The starting design is a 63-residue minibinder that lies against a mostly helical face of its target, a HEPN domain-containing protein.

Target sequence: MDNSLLDYCNEMASITSSYPDLQNRNIVGRAYYHAFHHAKFHLDSRLDWIQTTTKGGVHMQLYSKLKGYDKEVSSITKLNAEKLYSKLNALKKLRTRADYKLESVITKEIANFSIEESKRISELFIEI

Starting binder: DEDYAGPSPGEARTLQFMPFESFVRFMMRNAGMSLEDAGRWFAEVFGVSRRTRLRLLARFRAQ

In silico complex, binder last:
Amino acid sequence: MDNSLLDYCNEMASITSSYPDLQNRNIVGRAYYHAFHHAKFHLDSRLDWIQTTTKGGVHMQLYSKLKGYDKEVSSITKLNAEKLYSKLNALKKLRTRADYKLESVITKEIANFSIEESKRISELFIEI
Amino acid sequence: DEDYAGPSPGEARTLQFMPFESFVRFMMRNAGMSLEDAGRWFAEVFGVSRRTRLRLLARFRAQ
């Protein structure tokens, strides 16, 4: 599975920027995107995704599947799906703040947390 | 299992605790924050009530 977005986040985190808040916001967004695409890739092969012909946001469809506890849509246990939902949702909230809540500051520590948590989500998919 | 009823109350509390523990441990380790400050920051960032924050802190301290 491609890790270039996470690798890029680590490289960006090492660079001093004239716009550190914007850089940190970009890192948060890309770290979330890395975790989301890993989740989608693995869940598409293990969830009954055939109903994606129904229009709607891909993010909402993924989260509805993870939260919905459908009986047999996945080889992933329902508890593990909820763990993935919890971790992905935390990163999504950080991304939402980074993209849309300009009054809140995104610190380097928040950006680095997003990187670490994104890595753990991709590792969790390998383990399950 | 015909219908998945969702996580047990204990599992639900553990699932809620997971992002809190990850966040506060990270901030204590990497930003030098006290547990109290990291917990307040978590509540601000993730939008949890004071009651929930205190419950999560109590669980963290008990382990």
């Amino acid at each position: 599975m491609d890790n270039s977005l996470l690798d890029y986040c680590n490289e960006m985190a090492s660079i001093t920027s004239s716009y550190p808040d914007l850089q940190n916001r970009n890192i948060v967004g890309r770290a979330y995107y890395h975790a989301f695409h890993h989740a989608k890739f693995h869940l598409d092969s293990r969830l009954d995704w055939i109903q994606t012909t129904t229009k709607g946001g891909v993010h909402m469809q993924l989260y509805s599947k993870l939260k919905g506890y459908d009986k047999e849509v996945s080889s992933i246990t329902k508890l593990n799906a909820e763990k993935l939902y919890s971790k992905l949702n935390a990163l999504k909230k950080l991304r939402t703040r980074a993209d849309y809540k300009l009054e809140s500051v995104i610190t380097k520590e928040i950006a680095n947390f997003s990187i670490e948590e994104s890595k753990r989500i991709s590792e969790l998919f390998i383990e399950i | 299992d015909e219908d998945y009823a969702g996580p047990s109350p204990g599992e639900a509390r553990t699932l809620q605790f997971m992002p809190f523990e990850s966040f506060v441990r990270f901030m204590m380790r990497n930003a030098g924050m006290s547990l109290e400050d990291a917990g307040r920051w978590f509540a601000e960032v993730f939008g949890v009530s004071r009651r929930t924050r205190l419950r999560l802190l109590a669980r963290f301290r008990a382990q």

Binder helix 1 supplies much of the interface. L15 and M18 meet the area around target E82 and K83, while S22, F23, F26, M27 and A31 cover the stretch from target E109 to E116. On binder helix 2, F46 rests against target A90, K93 and L94. The binder's opening loop also reaches the target, through Y4 and P7.

All structures and changes in binding described here come from computation, not experiment. Each design makes swaps in the parent sequence, meaning the best binder so far. Residues belong to the binder unless marked as the target's.

## Design 1

Problem: What does T14L+W41T do to the starting design?

Solution: The modelled interface improves, and both swaps enter the parent sequence. Position 14 has no steady target contact before or after. On helix 2, W41 lies against target T107 and I110, which the smaller threonine no longer holds. The contacts do not explain the gain.

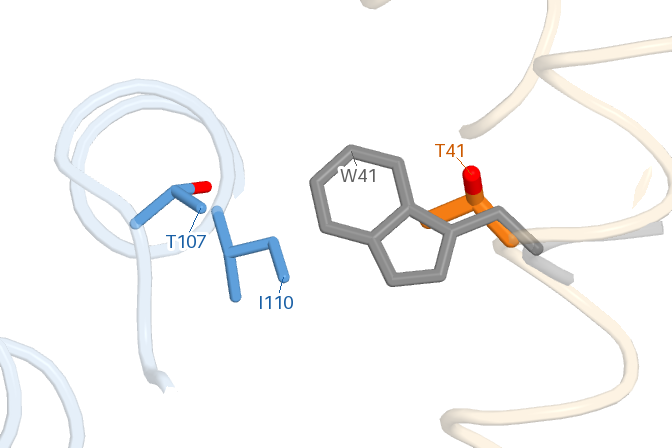
W41T beside target T107 and I110, with the old side chain gray, the new one orange and target residues blue. In every panel, a dashed line is a polar contact in that particular model; only those that persist from model to model count as bonds in the text.

## Design 2

Problem: How does F23A+F46L compare with the parent sequence?

Solution: It comes out far behind in the prediction, with no reliable placement on the target. In the parent, F23 meets target F113, and F46 covers target A90, K93 and L94. Removing both rings probably costs important nonpolar contact, though their separate shares are unknown.

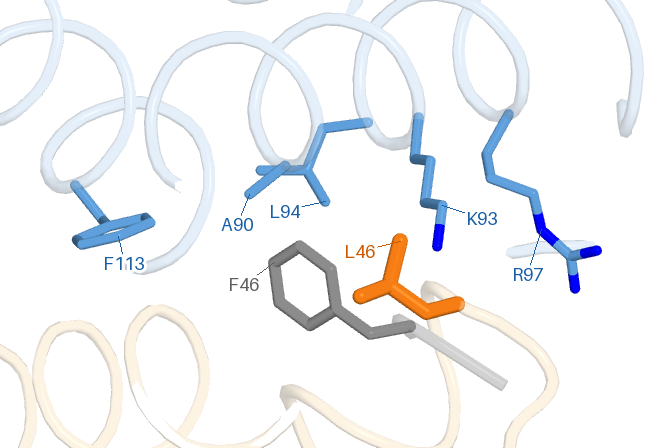
F46L among target A90, K93 and L94.

## Design 3

Problem: What follows from L15Q+M18L, both on helix 1?

Solution: The pair is predicted to be helpful and is carried forward. L15 lies against target E82, whereas Q15 meets target Y85 and S86. L18 keeps methionine's contact with target K83. The binder shifts, bringing E11 against target E82 and letting S22 hydrogen-bond to target K87. Glutamine may suit these polar surroundings, but neither swap can be credited alone.

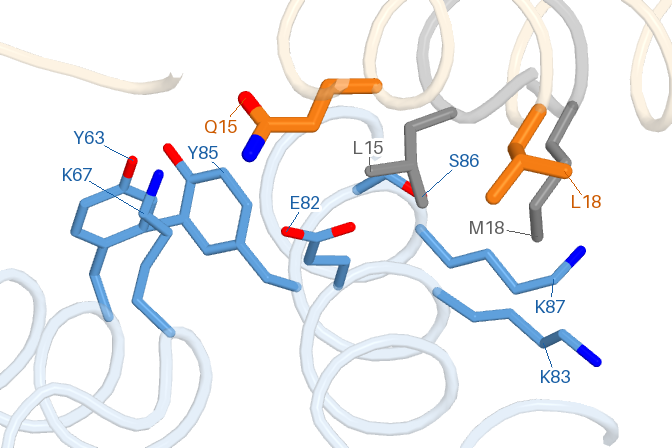
L15Q+M18L near target E82, K83, Y85 and S86.

## Design 4

Problem: Y4D+R50E adds negative charge to the opening loop and helix 3. What is the effect?

Solution: The swaps are predicted to be harmless, and the parent sequence stays. Y4 only grazes target Y69, D4 has no steady contact, and position 50 has none in either form. P19 gains contact with target S86 as E11 loses its packing against target E82. The swapped positions seem to have little to lose.

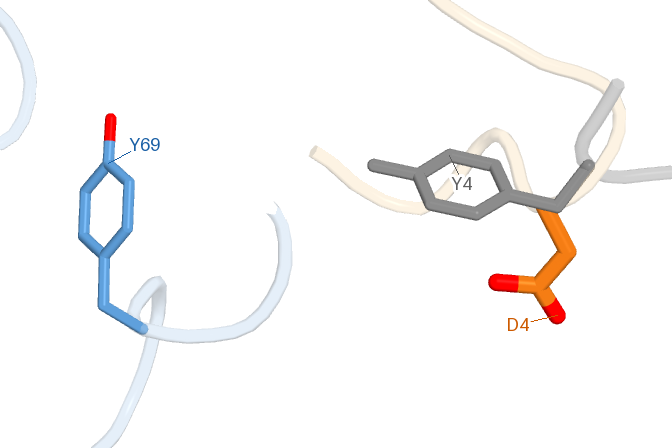
Y4D near target Y69.

## Design 5

Problem: How does E11D+F46Y fare?

Solution: The modelled interface deteriorates sharply. D11 keeps the salt bridge to target K78 and remains near the like charge of target E82. Y46 still meets target A90 and L94, adding contact with target K93 and a hydrogen bond to the backbone of target A90. The binder shifts, perhaps to accommodate the shorter acid or the added hydroxyl, but the contacts alone do not explain so large a loss.

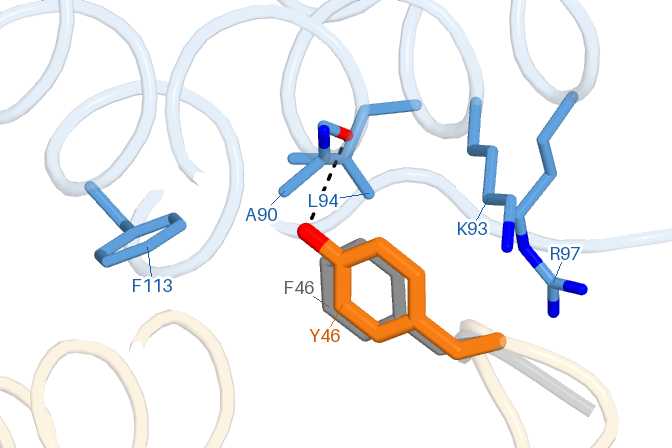
F46Y beside target A90, K93 and L94.

## Design 6

Problem: What happens with F26V+A31D on helix 1?

Solution: By the model, this design is much less likely to bind, and its position is uncertain. In the parent, F26 spans target N112, F113 and E116, while A31 touches target E109. Valine lacks the ring's reach, and aspartate may repel that glutamate. Either could account for the loss.

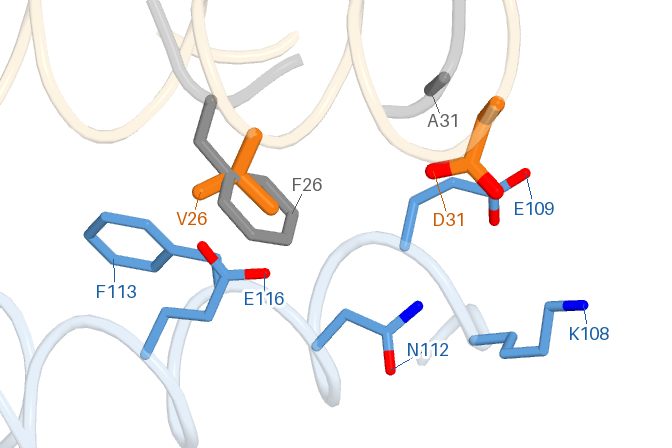
F26V+A31D with target E109, N112, F113 and E116.

## Design 7

Problem: L14V+F26L keeps both positions nonpolar. Where does it land?

Solution: It falls far behind in the prediction and finds no dependable pose. L14 only brushes target L79 and E82, whereas F26 lies across target N112, F113 and E116. Loss of the ring is therefore the likelier cause, although valine is also a poorer helix former than leucine.

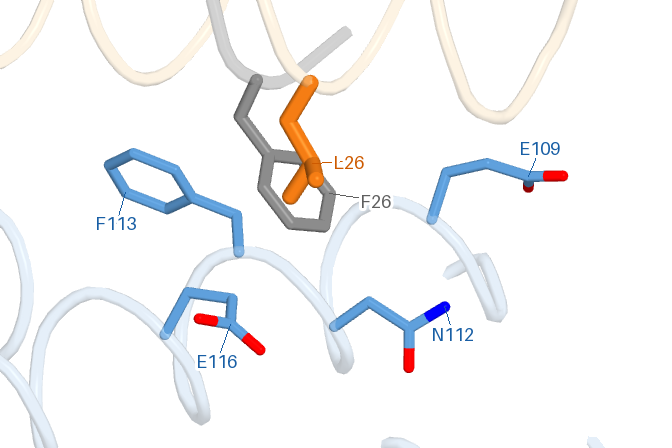
F26L facing target N112, F113 and E116.

## Design 8

Problem: What does the model make of L18I+F23H?

Solution: The pair is predicted to be very harmful, and the binder cannot be placed with confidence. In the parent, L18 contacts target K83 and F23 contacts target F113. Histidine is smaller and more polar than phenylalanine and may partner that ring poorly, though isoleucine's branching could also matter.

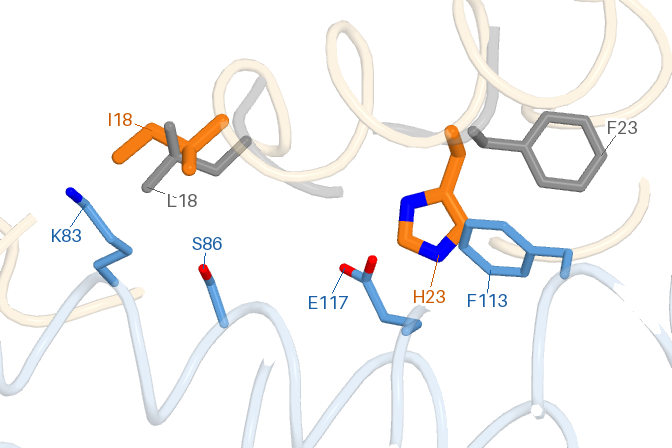
L18I+F23H laid onto the earlier design's pose, near target K83, S86, F113 and E117.

## Design 9

Problem: How does E2D+P19A change the picture?

Solution: The modelled interface improves greatly, and both swaps join the parent sequence. E2 has no steady contact, while D2 just reaches target T52. P19 rests on target A90, while A19 skims target S86. Elsewhere, Y4 settles against target M60, Y63 and S64. Proline cannot donate a backbone hydrogen bond, so alanine may give helix 1 a more suitable shape, although this pair does not isolate that effect.

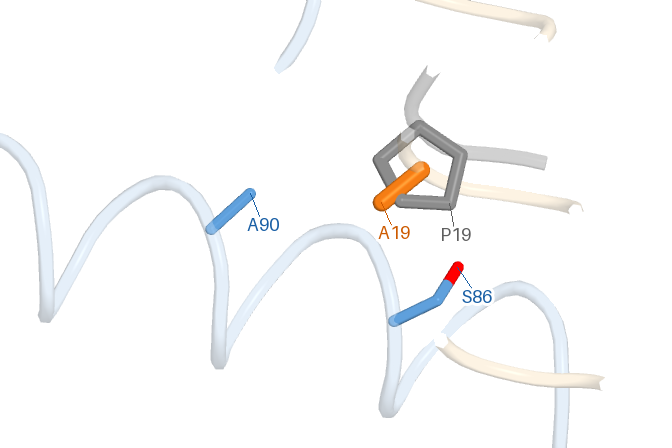
P19A near target S86 and A90.

## Design 10

Problem: With Y4 in its new location, what does Y4D+G39A do?

Solution: It comes out level in the prediction and is not kept. Tyrosine's contacts with target M60, Y63 and S64 give way to a faint touch between D4 and target K67. Position 39, on helix 2, has no steady contact either way. The loop's packing appears dispensable, so it is unlikely to explain the previous gain alone.

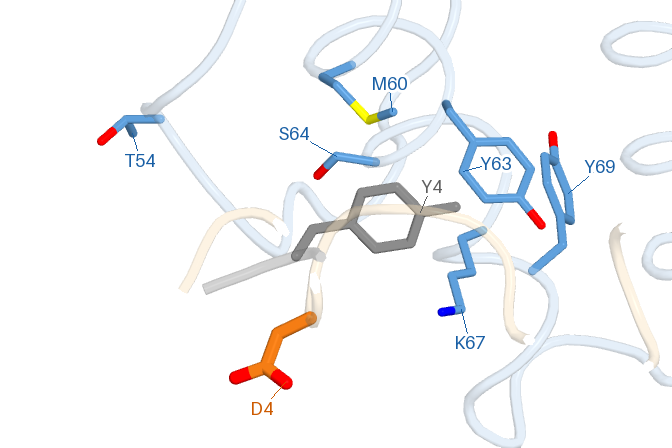
Y4D among target M60, Y63, S64 and K67.

## Design 11

Problem: What about Y4D+Q15S?

Solution: The modelled interface holds steady, and the parent sequence is unchanged. D4 trades tyrosine's packing for a hydrogen bond to target T53. S15 loses glutamine's hydrogen bonds to target Y63 and E82, but stays against target Y85 and has a backbone hydrogen bond with target S86. Either the new contacts compensate or the old ones contribute little.

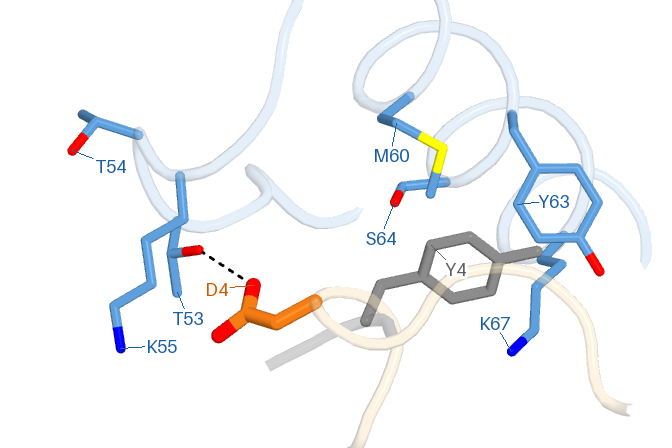
Y4D with target T53, M60, Y63 and S64.

## Design 12

Problem: How does helix 1 take E11P+F26M?

Solution: The design is far less likely to bind, by the model. P11 loses glutamate's salt bridges to target K67 and K78. M26 keeps target F113 and E116 but exchanges target N112 for E117. The binder shifts, and Y4 leaves its patch. New polar links from S22 to target E117, and from R29 and N30 to target E116, apparently cannot make up the difference.

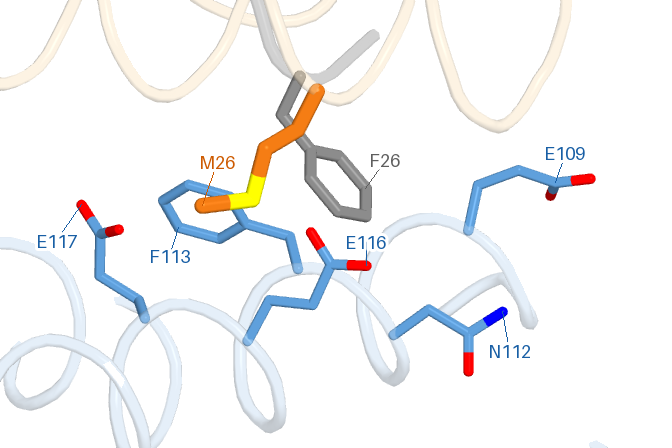
F26M beside target N112, F113, E116 and E117.

## Design 13

Problem: What results from E11F+F26S at the same positions?

Solution: The modelled interface deteriorates. F11 leans on target E82 but cannot form salt bridges with target K67 and K78. S26 touches target F113 and hydrogen-bonds to target E116, losing target N112. Again the binder shifts, Y4 loses its packing, and R29 and N30 engage target E116. The missing charge, the missing ring or both may be responsible.

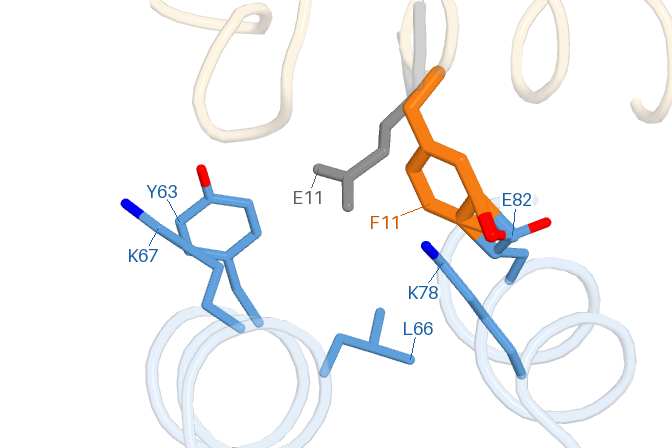
E11F near target K67, K78 and E82.

## Design 14

Problem: How does A5L+L18I compare with the parent sequence?

Solution: It is predicted to be harmless, though it is not carried forward. Either side chain at loop position 5 only grazes target M60, with which Y4 loses contact. I18 retains target E82 and K83 and adds target S86. Tolerance of isoleucine here points to F23H as the trouble in design 8, although the parent has changed since then.

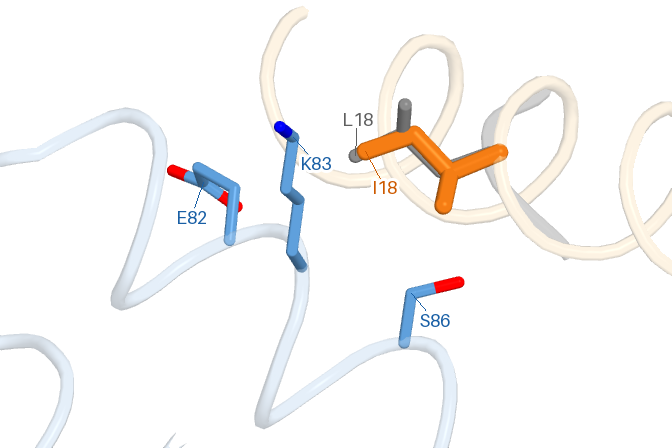
L18I against target E82, K83 and S86.

## Design 15

Problem: S22R+F46W enlarges two interface side chains. What follows?

Solution: The prediction puts it far behind. S22 hydrogen-bonds to target K87, whereas R22 bonds to target S86 and forms a salt bridge with target E117, while bringing positive charge near target K87. W46 keeps target K93 and L94 but loses target A90. The binder shifts, and Q15 loses its bond to target Y63. Crowding or repulsion may outweigh the added bonds.

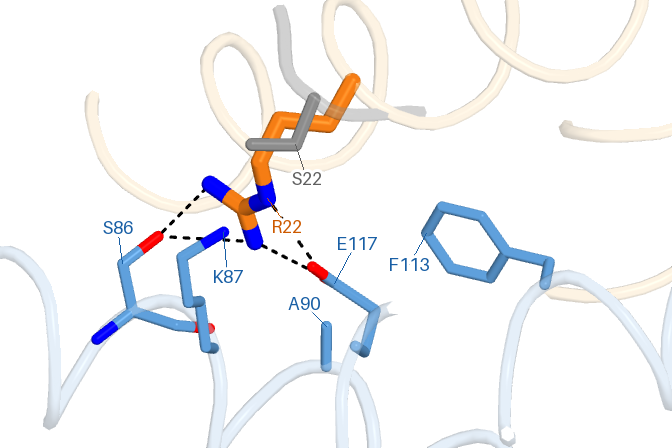
S22R among target S86, K87 and E117.

## Design 16

Problem: What is the effect of D1N+Q15L?

Solution: By the model, binding is about as likely as before, so the parent sequence stays. Position 1 has no steady contact in either form. L15 gives up glutamine's side-chain hydrogen bonds but lies against target Y63, E82 and Y85, with a backbone hydrogen bond to target S86. Nonpolar contact seems to serve about equally well here.

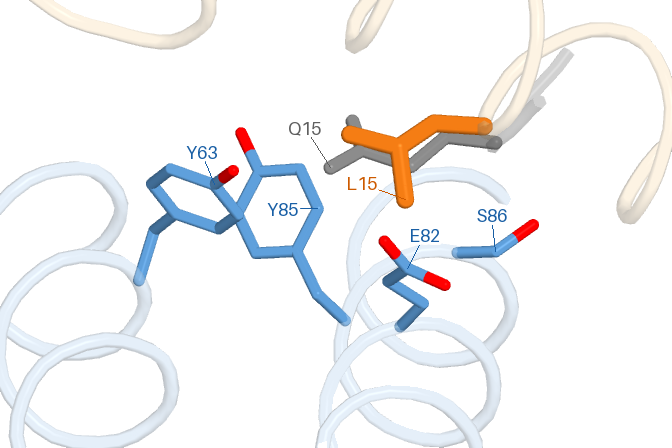
Q15L beside target Y63, E82, Y85 and S86.

## Design 17

Problem: Where does Q15L+F23W stand?

Solution: It draws level in the prediction and is not adopted. L15 again replaces side-chain hydrogen bonds with packing, here against target E82, Y85 and S86. W23 keeps the contact with target F113, although both it and M27 lose target I110. Given the results with alanine and histidine, position 23 appears to favor a large, mostly nonpolar ring.

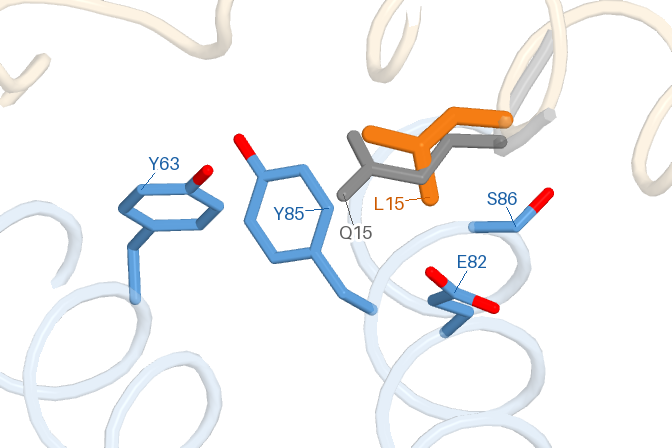
Q15L with target Y63, E82, Y85 and S86.

## Design 18

Problem: What does E11R+A19F do?

Solution: The pair is predicted to be harmful. R11 turns the like-charge encounter with target E82 into a salt bridge, but forfeits the bridges to target K67 and K78. Where A19 skims target S86, F19 reaches target A90, F113 and E117. The binder shifts and Y4 loses its packing. The lysines may be the more valuable partners, or the bulky ring may displace helix 1.

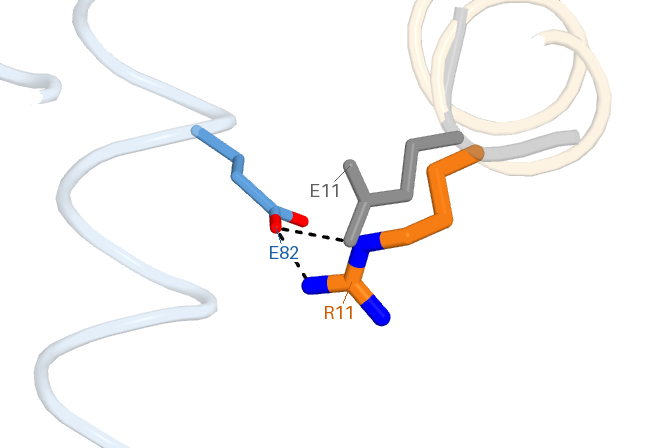
E11R near target E82, with the old binder laid onto the new pose.

## The resulting binder

Design 9 is the best overall. It carries E2D+T14L+L15Q+M18L+P19A+W41T and comes out far ahead of the start in the prediction, with a confidently modelled interface.

Final binder: DDDYAGPSPGEARLQQFLAFESFVRFMMRNAGMSLEDAGRTFAEVFGVSRRTRLRLLARFRAQ

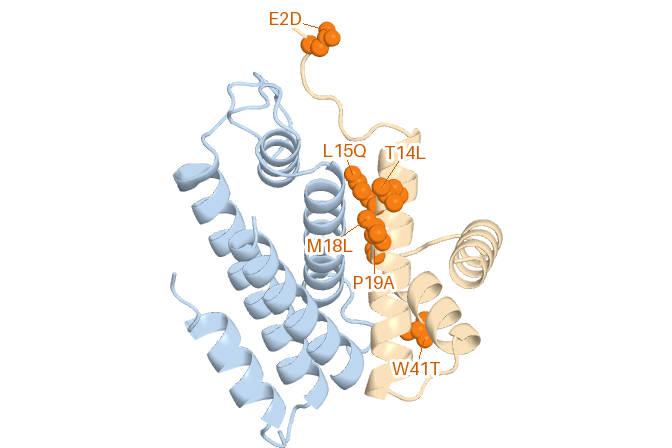
The whole final complex, with the target pale blue, the binder pale orange and side chains that differ from the start as orange spheres.

## What this target wants

The predictions favor aromatic side chains at the heart of the interface: F23 against target I110 and F113, F26 across target N112, F113 and E116, and F46 on target A90, K93 and L94. Tryptophan is tolerated at position 23, but every design replacing F26 or F46 falls behind. Because the swaps come in pairs, these individual preferences are inferences.

Along helix 1, the favored pattern is glutamate at 11 beside target K67 and K78, alanine at 19, and serine at 22 bonding to target K87. Position 15 accepts glutamine, serine or leucine, and position 18 accepts leucine or isoleucine. The opening loop is forgiving, even where Y4 appears well seated.

The predictions argue against shrinking the aromatic anchors, altering E11, placing proline at 19, adding bulk at 19 or 22, or putting an acid at 31 next to target E109. They favor preserving the fit of the rings over adding hydrogen bonds and salt bridges at its expense.